# Designing a minibinder against a Lactobacillus transcriptional regulator

The starting design was a 76-residue minibinder that lay against its target, a transcriptional regulator from Lactobacillus, using its N-terminal loop and its first and third helices.

Target sequence: MFSQNDWTKNRDALRIFGNAMKYFDKSVRRTLMQSVLRTYKNINNFSDREIIRIATICVNYLFNIDDKHDFQDKEVEQIFLLLKSLEPIPAFLMYKLLGKFYLAVSKGQKEDAEEIKNVLRMTGYTEVAQRLEI

Starting design: DDFYFFFFDEFVLLEMAERYIKTLSSKYGKKLKKLVDKLRKLKKSGDPDDEEEIKKLIKAIVQFLFFILVKKDDDD

A model of the two together, with the target as the first chain:
Amino acid sequence: MFSQNDWTKNRDALRIFGNAMKYFDKSVRRTLMQSVLRTYKNINNFSDREIIRIATICVNYLFNIDDKHDFQDKEVEQIFLLLKSLEPIPAFLMYKLLGKFYLAVSKGQKEDAEEIKNVLRMTGYTEVAQRLEI
Amino acid sequence: DDFYFFFFDEFVLLEMAERYIKTLSSKYGKKLKKLVDKLRKLKKSGDPDDEEEIKKLIKAIVQFLFFILVKKDDDD
């Protein structure tokens, strides 16, 4: 039976998790991310603003992976699929691009990952590119 | 919307905490206020030896505020 007061529908709770997830232990962070992915499984049924919120959380989760073996987690696979599934409109471009970057990192495809960083540099997103580690 | 790539914003955290200090029950509001007040005292003193305690306080505020928000939805 699903709770109608699920925290994943609370904007402030999502904001804290998305922006401050590094302050949760890895296992707790993974469990919280599972809840987000469950609520937003059919991401394209949501408004563009909601999609951007969840995509940002997804990208931040990938950014906070500190053990490369964790890229094989089920949650990470679900994140890659979610980001790939986003409609190819300008509002979603950055999230889809960063999803491809982390997918390349997860596969050890250093040339593909570096190419994406170069696209970011070429288009003026140098600070974003600087924060990405291969 | 206040979501940012790769960036934790302590100002946003404290703004949210202060809003909830004013609206929560006295028990949770008092505990949150104690954590926030202690953090502000340590940051005001500026002692570099306090850096680890500051990180612990930020972690405690984040975790406490998050669990308050989850529990408040259940209570409402």

In the binder's loop, Phe3, Phe5 and Phe6 rested on a largely nonpolar stretch of the target including Ile57, Val59, Phe63 and Leu98. Helix 1 faced target Asp12, Arg15 and Ile16, while helix 3 covered target Trp7, Ala13, Tyr23 and Phe24. All structures and outcomes here come from computation rather than experiment.

## Phe6Ile/Val62Ala/Leu69Phe

Phe6Ile/Val62Ala/Leu69Phe ranked worse than the starting design and was dropped. Binder Ile6 lost the ring's packing against target Phe63 and Leu132, along with a backbone hydrogen bond to Asn60. The smaller Ala62 no longer reached target Ala20 or Phe24. These losses probably outweighed the new contact of Phe69 with target Ile16.

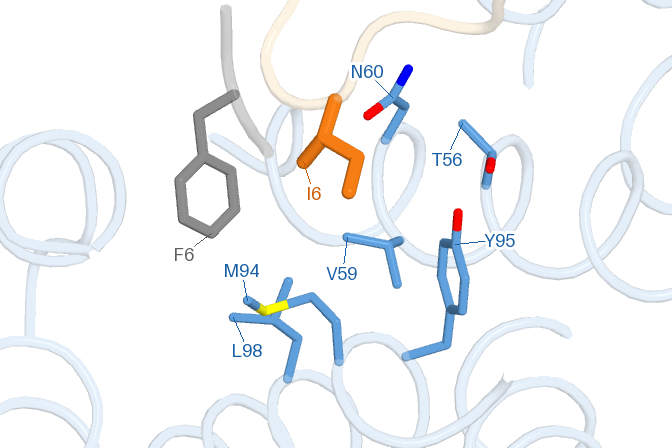
Phe6Ile near target Val59, Asn60 and Leu98, with the old binder overlaid on the new pose, the old side chain gray, the new one orange and target residues blue. Here and below, any dashes link polar atoms that lie close in one sampled model; the text counts only contacts that most of the models share.

## Phe5Leu/Met16Ile

Phe5Leu/Met16Ile was predicted to be tolerated, ranking about level, and was not kept. Leu5 held on to target Thr56, Val59 and Tyr95 but gave up Met94 and Leu98. Binder Ile16 touched the same residues as methionine had, so both replacements apparently preserved enough nonpolar packing.

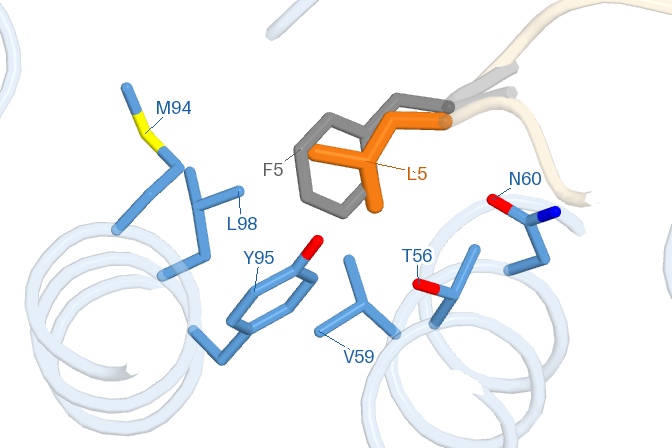
Phe5Leu beside target Thr56, Val59, Met94, Tyr95 and Leu98.

## Asp1Thr/Tyr20Leu/Asp73Glu

Asp1Thr/Tyr20Leu/Asp73Glu left the ranking essentially unchanged and was set aside. Thr1 lost a salt bridge to target Arg53, and Leu20 a hydrogen bond to target Asp12, while Glu73 preserved the bond to target Asn10. Binder Phe3 also shed some packing. The lost polar contacts seemed dispensable.

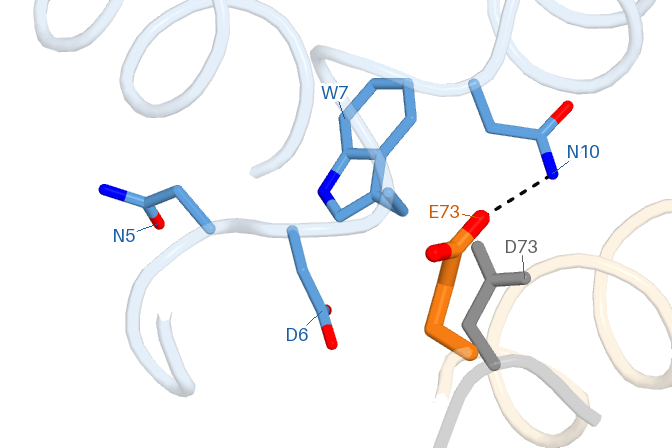
Asp73Glu near target Trp7 and Asn10.

## Phe7Thr/Phe66Ile

The Phe7Thr/Phe66Ile mutant ranked far worse and was discarded. It could not be placed reliably on the target, so only the old contacts offered clues. Binder Phe7 had merely grazed the surface, whereas Phe66 had sat among target Trp7, Ala13, Ile16, Phe24 and Leu32. Underfilling that hydrophobic pocket was the likelier cause.

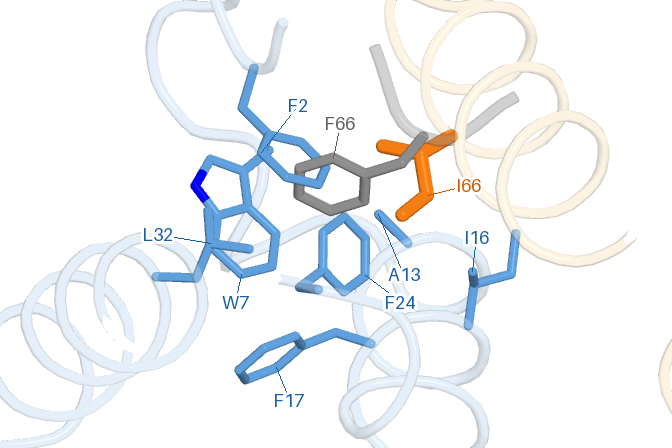
Phe66Ile with target Trp7, Ile16, Phe24 and Leu32.

## Ile58Phe/Phe66Lys/Leu69Ser

Ile58Phe/Phe66Lys/Leu69Ser was predicted to be severely damaging and was rejected. No dependable bound arrangement emerged. Lys66 would bring a charge to the hydrophobic pocket, Ser69 would offer less cover for target Asp12 and Ala13, and Phe58 would add bulk beside target Tyr23. Their effects could not be separated.

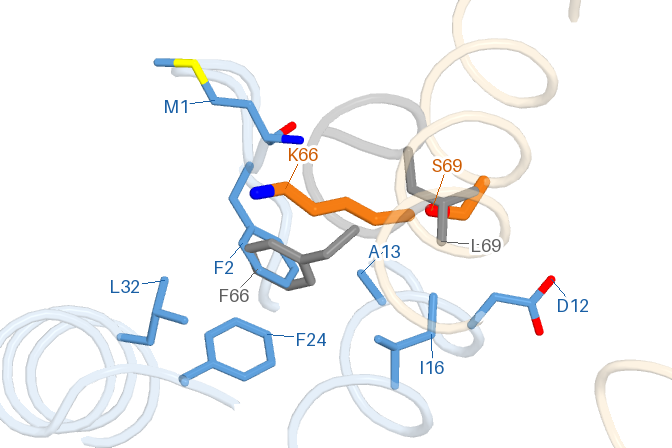
Phe66Lys/Leu69Ser with target Asp12, Ala13, Ile16 and Phe24.

## Arg19Asp/Lys55Gly

With Arg19Asp/Lys55Gly, the modelled interaction stayed about as strong, and the starting design remained the best design so far. Binder Arg19 had paired with target Asp12 while lying near the like-charged target Arg15, so losing attraction and repulsion together may have cancelled out. Position 55 only brushed target Tyr23, before and after.

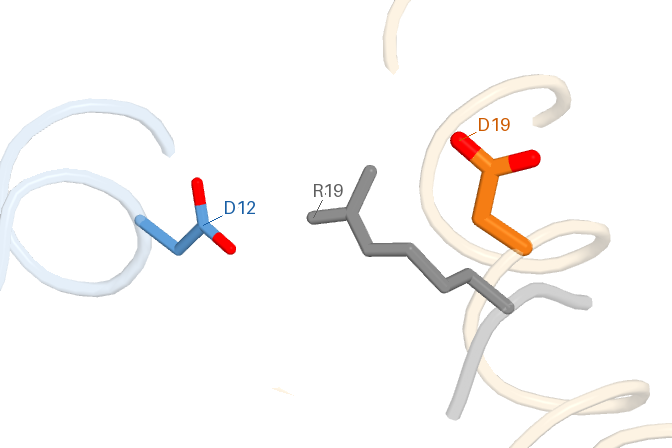
Arg19Asp opposite target Asp12.

## Met16Ile/Lys71Phe/Lys72Leu

Met16Ile/Lys71Phe/Lys72Leu improved the modelled interface and became the best design so far. Binder Ile16 retained the packing against target Asp12, Arg15 and Ile16. Phe71 just reached target Asn5, and Leu72 made no lasting contact. Elsewhere, binder Glu15 gained a salt bridge to target Arg15, and Phe8 and Asp9 engaged target Asn19, though other loop contacts disappeared. The mutated residues' own contacts did not explain the gain.

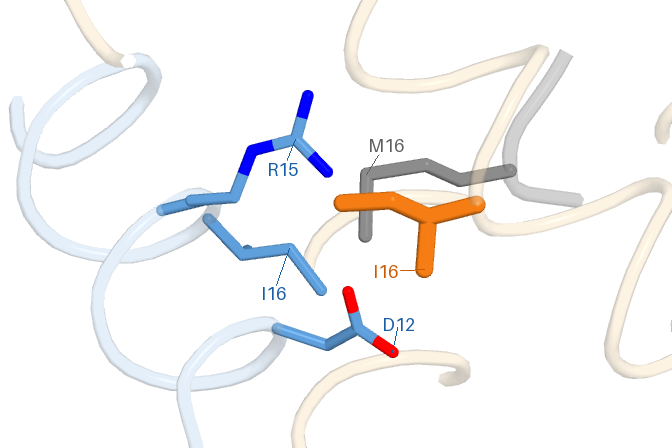
Met16Ile against target Asp12, Arg15 and Ile16.

## Tyr4Met/Ile16Lys

After Tyr4Met/Ile16Lys, the modelled interaction became much weaker, and neither mutation was kept. Position 4 had no persistent contact in either form. Binder Lys16 traded nonpolar packing for a salt bridge to target Asp12, placing its charge near target Arg15. Binder Glu15 lost its bridge to that arginine, and Phe8 and Asp9 released target Asn19. Repulsion and lost packing plausibly cost more than the new pair supplied.

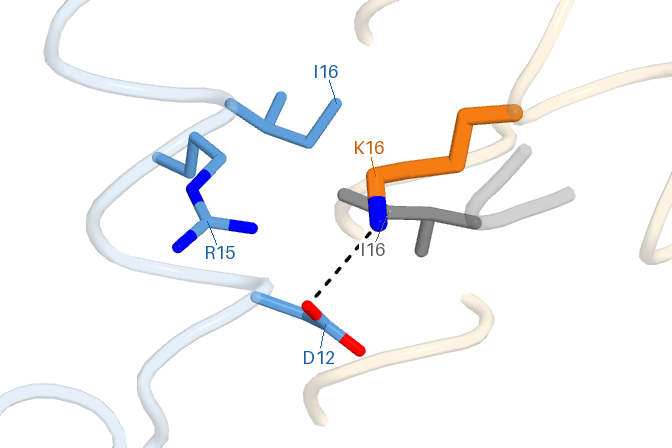
Ile16Lys beside target Asp12, Arg15 and Ile16.

## Lys55Leu/Leu65Pro/Leu69Arg

Lys55Leu/Leu65Pro/Leu69Arg made the modelled interface deteriorate sharply and was dropped. Leu55 settled against target Tyr23, but Arg69 left the patch at target Asp12 and Ala13. Pro65 still touched target Ile16, yet proline lacks the amide hydrogen that a helix needs. A distorted helix 3 could explain why binder Val62 and Gln63 lost contacts with target Tyr23.

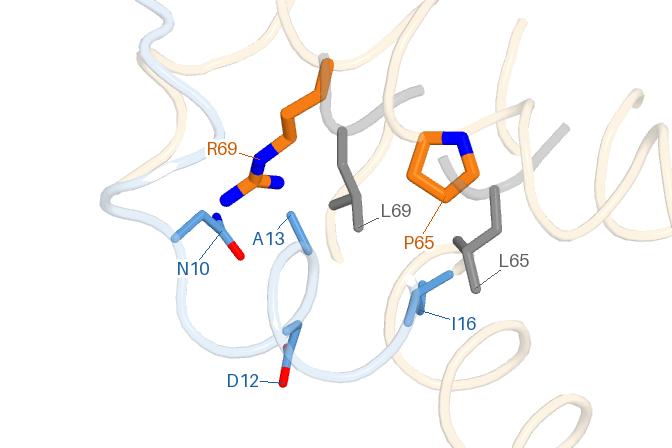
Leu65Pro/Leu69Arg near target Asp12, Ala13 and Ile16.

## Phe7Gln/Val62Met/Phe71Thr

The Phe7Gln/Val62Met/Phe71Thr mutant ranked worse and was not carried forward. Gln7 only skimmed target Arg131, where the ring had rested, and Thr71 lost a faint contact with target Asn5. Met62 exchanged target Ala20 for target Ile16, perhaps because it was too long for the space valine had occupied.

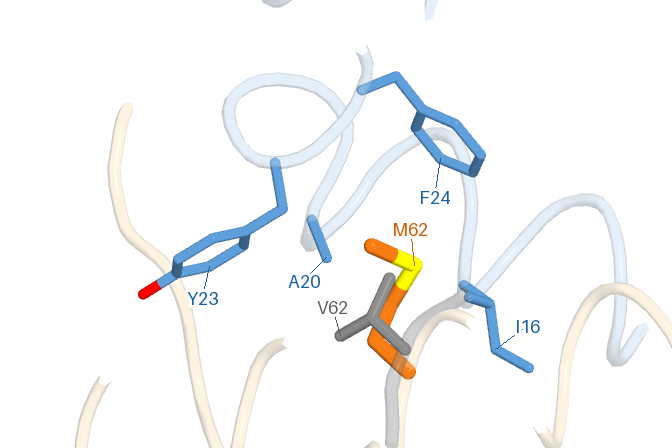
Val62Met among target Ile16, Ala20, Tyr23 and Phe24.

## Phe3Asp/Phe6Leu

Phe3Asp/Phe6Leu weakened the modelled interaction and was rejected. Phe3 had been only lightly engaged at this stage, and Asp3 found no partner. Phe6 had spanned target Val59, Phe63, Leu98, Val128, Arg131 and Leu132, whereas Leu6 scarcely met target Asn60. Together with the earlier isoleucine, this suggested that the site suited a broad aromatic ring.

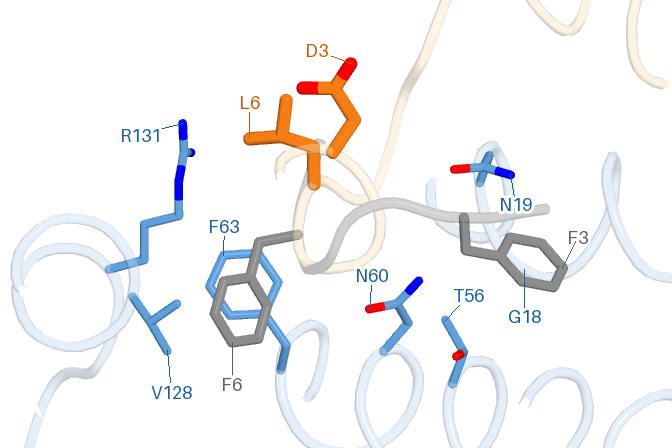
Phe3Asp/Phe6Leu with target Asn19, Thr56, Asn60, Phe63 and Arg131.

## Lys59Tyr/Phe66Ile

Lys59Tyr/Phe66Ile was predicted to be highly damaging and was discarded. Tyr59 leaned on target Tyr23 as lysine had. Ile66, however, lost the whole pocket and met target Phe2 instead, while binder Val70 parted from target Trp7. This again implicated Phe66, although it was never mutated alone.

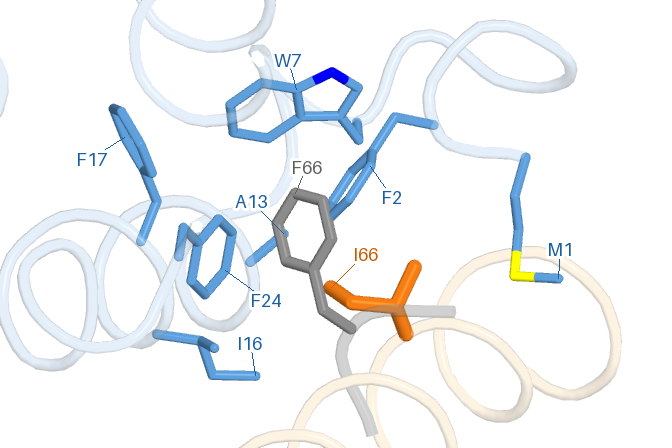
Phe66Ile near target Phe2, Trp7, Ile16 and Phe24.

## Ser26Asn/Lys55Glu

Ser26Asn/Lys55Glu was predicted to be advantageous, and both mutations were carried forward. Glu55 lay against target Tyr23 and hydrogen-bonded to it, where lysine had hardly made contact. A carboxylate is a good acceptor for a tyrosine hydroxyl, and position 26 stayed out of the interface, making Glu55 the likelier contributor.

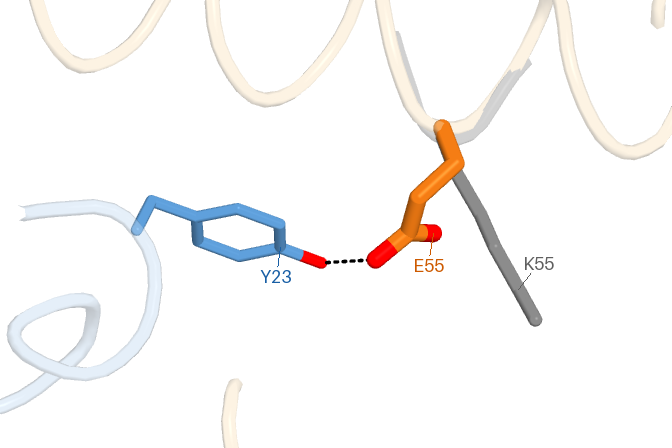
Lys55Glu beside target Tyr23.

## Tyr4Asn/Tyr20Lys

Tyr4Asn/Tyr20Lys ranked better and became the best design so far. Asn4 kept a backbone hydrogen bond to target Asn60, while Lys20 gave up tyrosine's contacts with target Asp12. Binder Phe7 newly reached target Phe63, but the contacts offered no clear reason for the improvement.

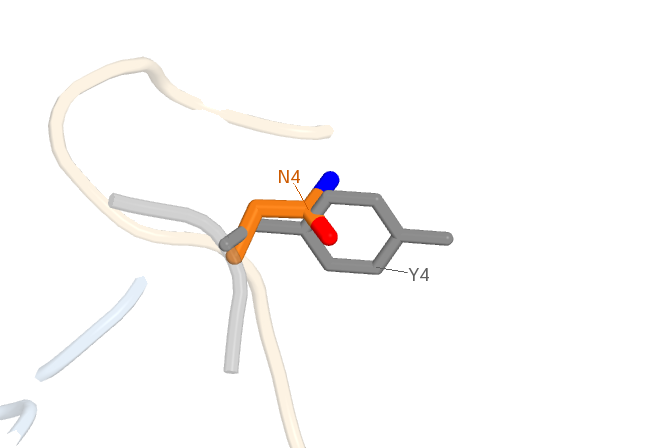
Tyr4Asn, with no target residue near enough to be drawn.

## Phe5Leu/Phe7Asp

With Phe5Leu/Phe7Asp, the modelled interaction got stronger, and both mutations were kept. Asp7 replaced ring packing against target Phe63 and Arg131 with a salt bridge to that arginine. Leu5 retained its predecessor's partners except target Met94, and binder Lys59 regained a salt bridge to target Asp25. Since Phe5Leu had appeared in a neutral mutant, the new charge pair was the more probable source of the gain.

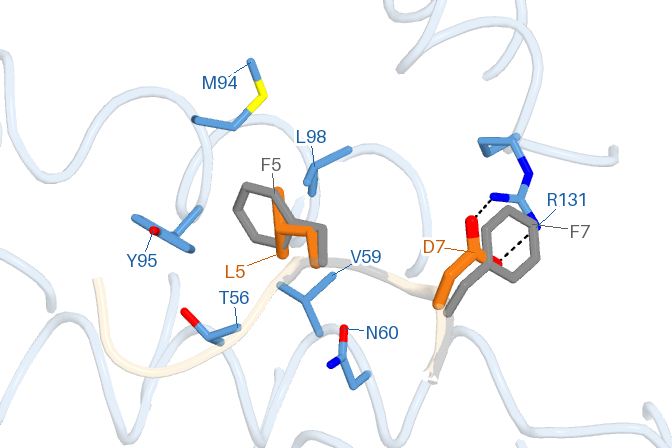
Phe5Leu/Phe7Asp with target Val59, Tyr95, Leu98 and Arg131.

## Phe3Pro/Ile16Phe

Under Phe3Pro/Ile16Phe, the modelled interface deteriorated greatly, and the mutant was dropped. Pro3 lost target Gly18 and Asn19, and binder Phe16 lost target Arg15. Binder Asp9 and Val12 also let go of target Asn19, though Asn4 gained a backbone bond there. A stiffer loop, a bulky ring on helix 1, or both may have disturbed the fit.

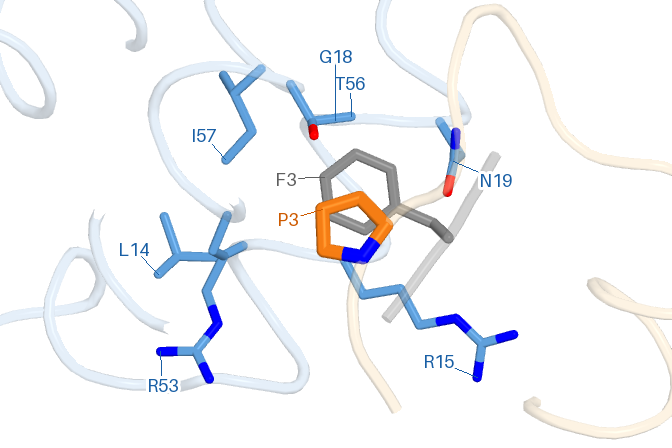
Phe3Pro among target Arg15, Gly18, Asn19, Arg53 and Ile57.

## The final design

The best design overall ranked far better than the start and had a confidently predicted interface. It carried Tyr4Asn/Phe5Leu/Phe7Asp/Met16Ile/Tyr20Lys/Ser26Asn/Lys55Glu/Lys71Phe/Lys72Leu.

Final sequence: DDFNLFDFDEFVLLEIAERKIKTLSNKYGKKLKKLVDKLRKLKKSGDPDDEEEIEKLIKAIVQFLFFILVFLDDDD

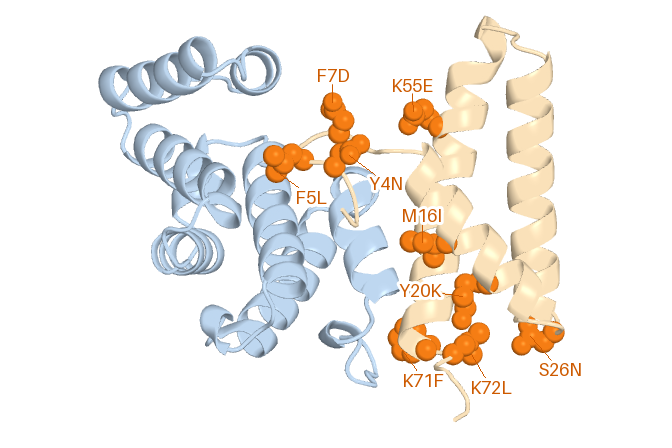
The final complex, with the target pale blue, the binder pale orange and side chains that differ from the start as orange spheres.

## What this target wants from a binder

Because mutations always came in groups, preferences at single positions are inferences. The predictions favored aromatic anchors at binder Phe6, against target Val59 and Phe63, and Phe66, between target Trp7 and Phe24. Around them, they favored nonpolar support from binder Phe3, leucine or phenylalanine at 5, isoleucine or methionine at 16, and Val62, Leu65 and Leu69. Acidic side chains suited binder positions 7 and 55, facing target Arg131 and Tyr23, while the polar contacts of positions 1, 19 and 20 appeared optional.

The predictions disfavored designs that replaced either anchor ring, put lysine or phenylalanine at 16, resized Val62, made position 69 polar or charged, or introduced proline at 3 or 65.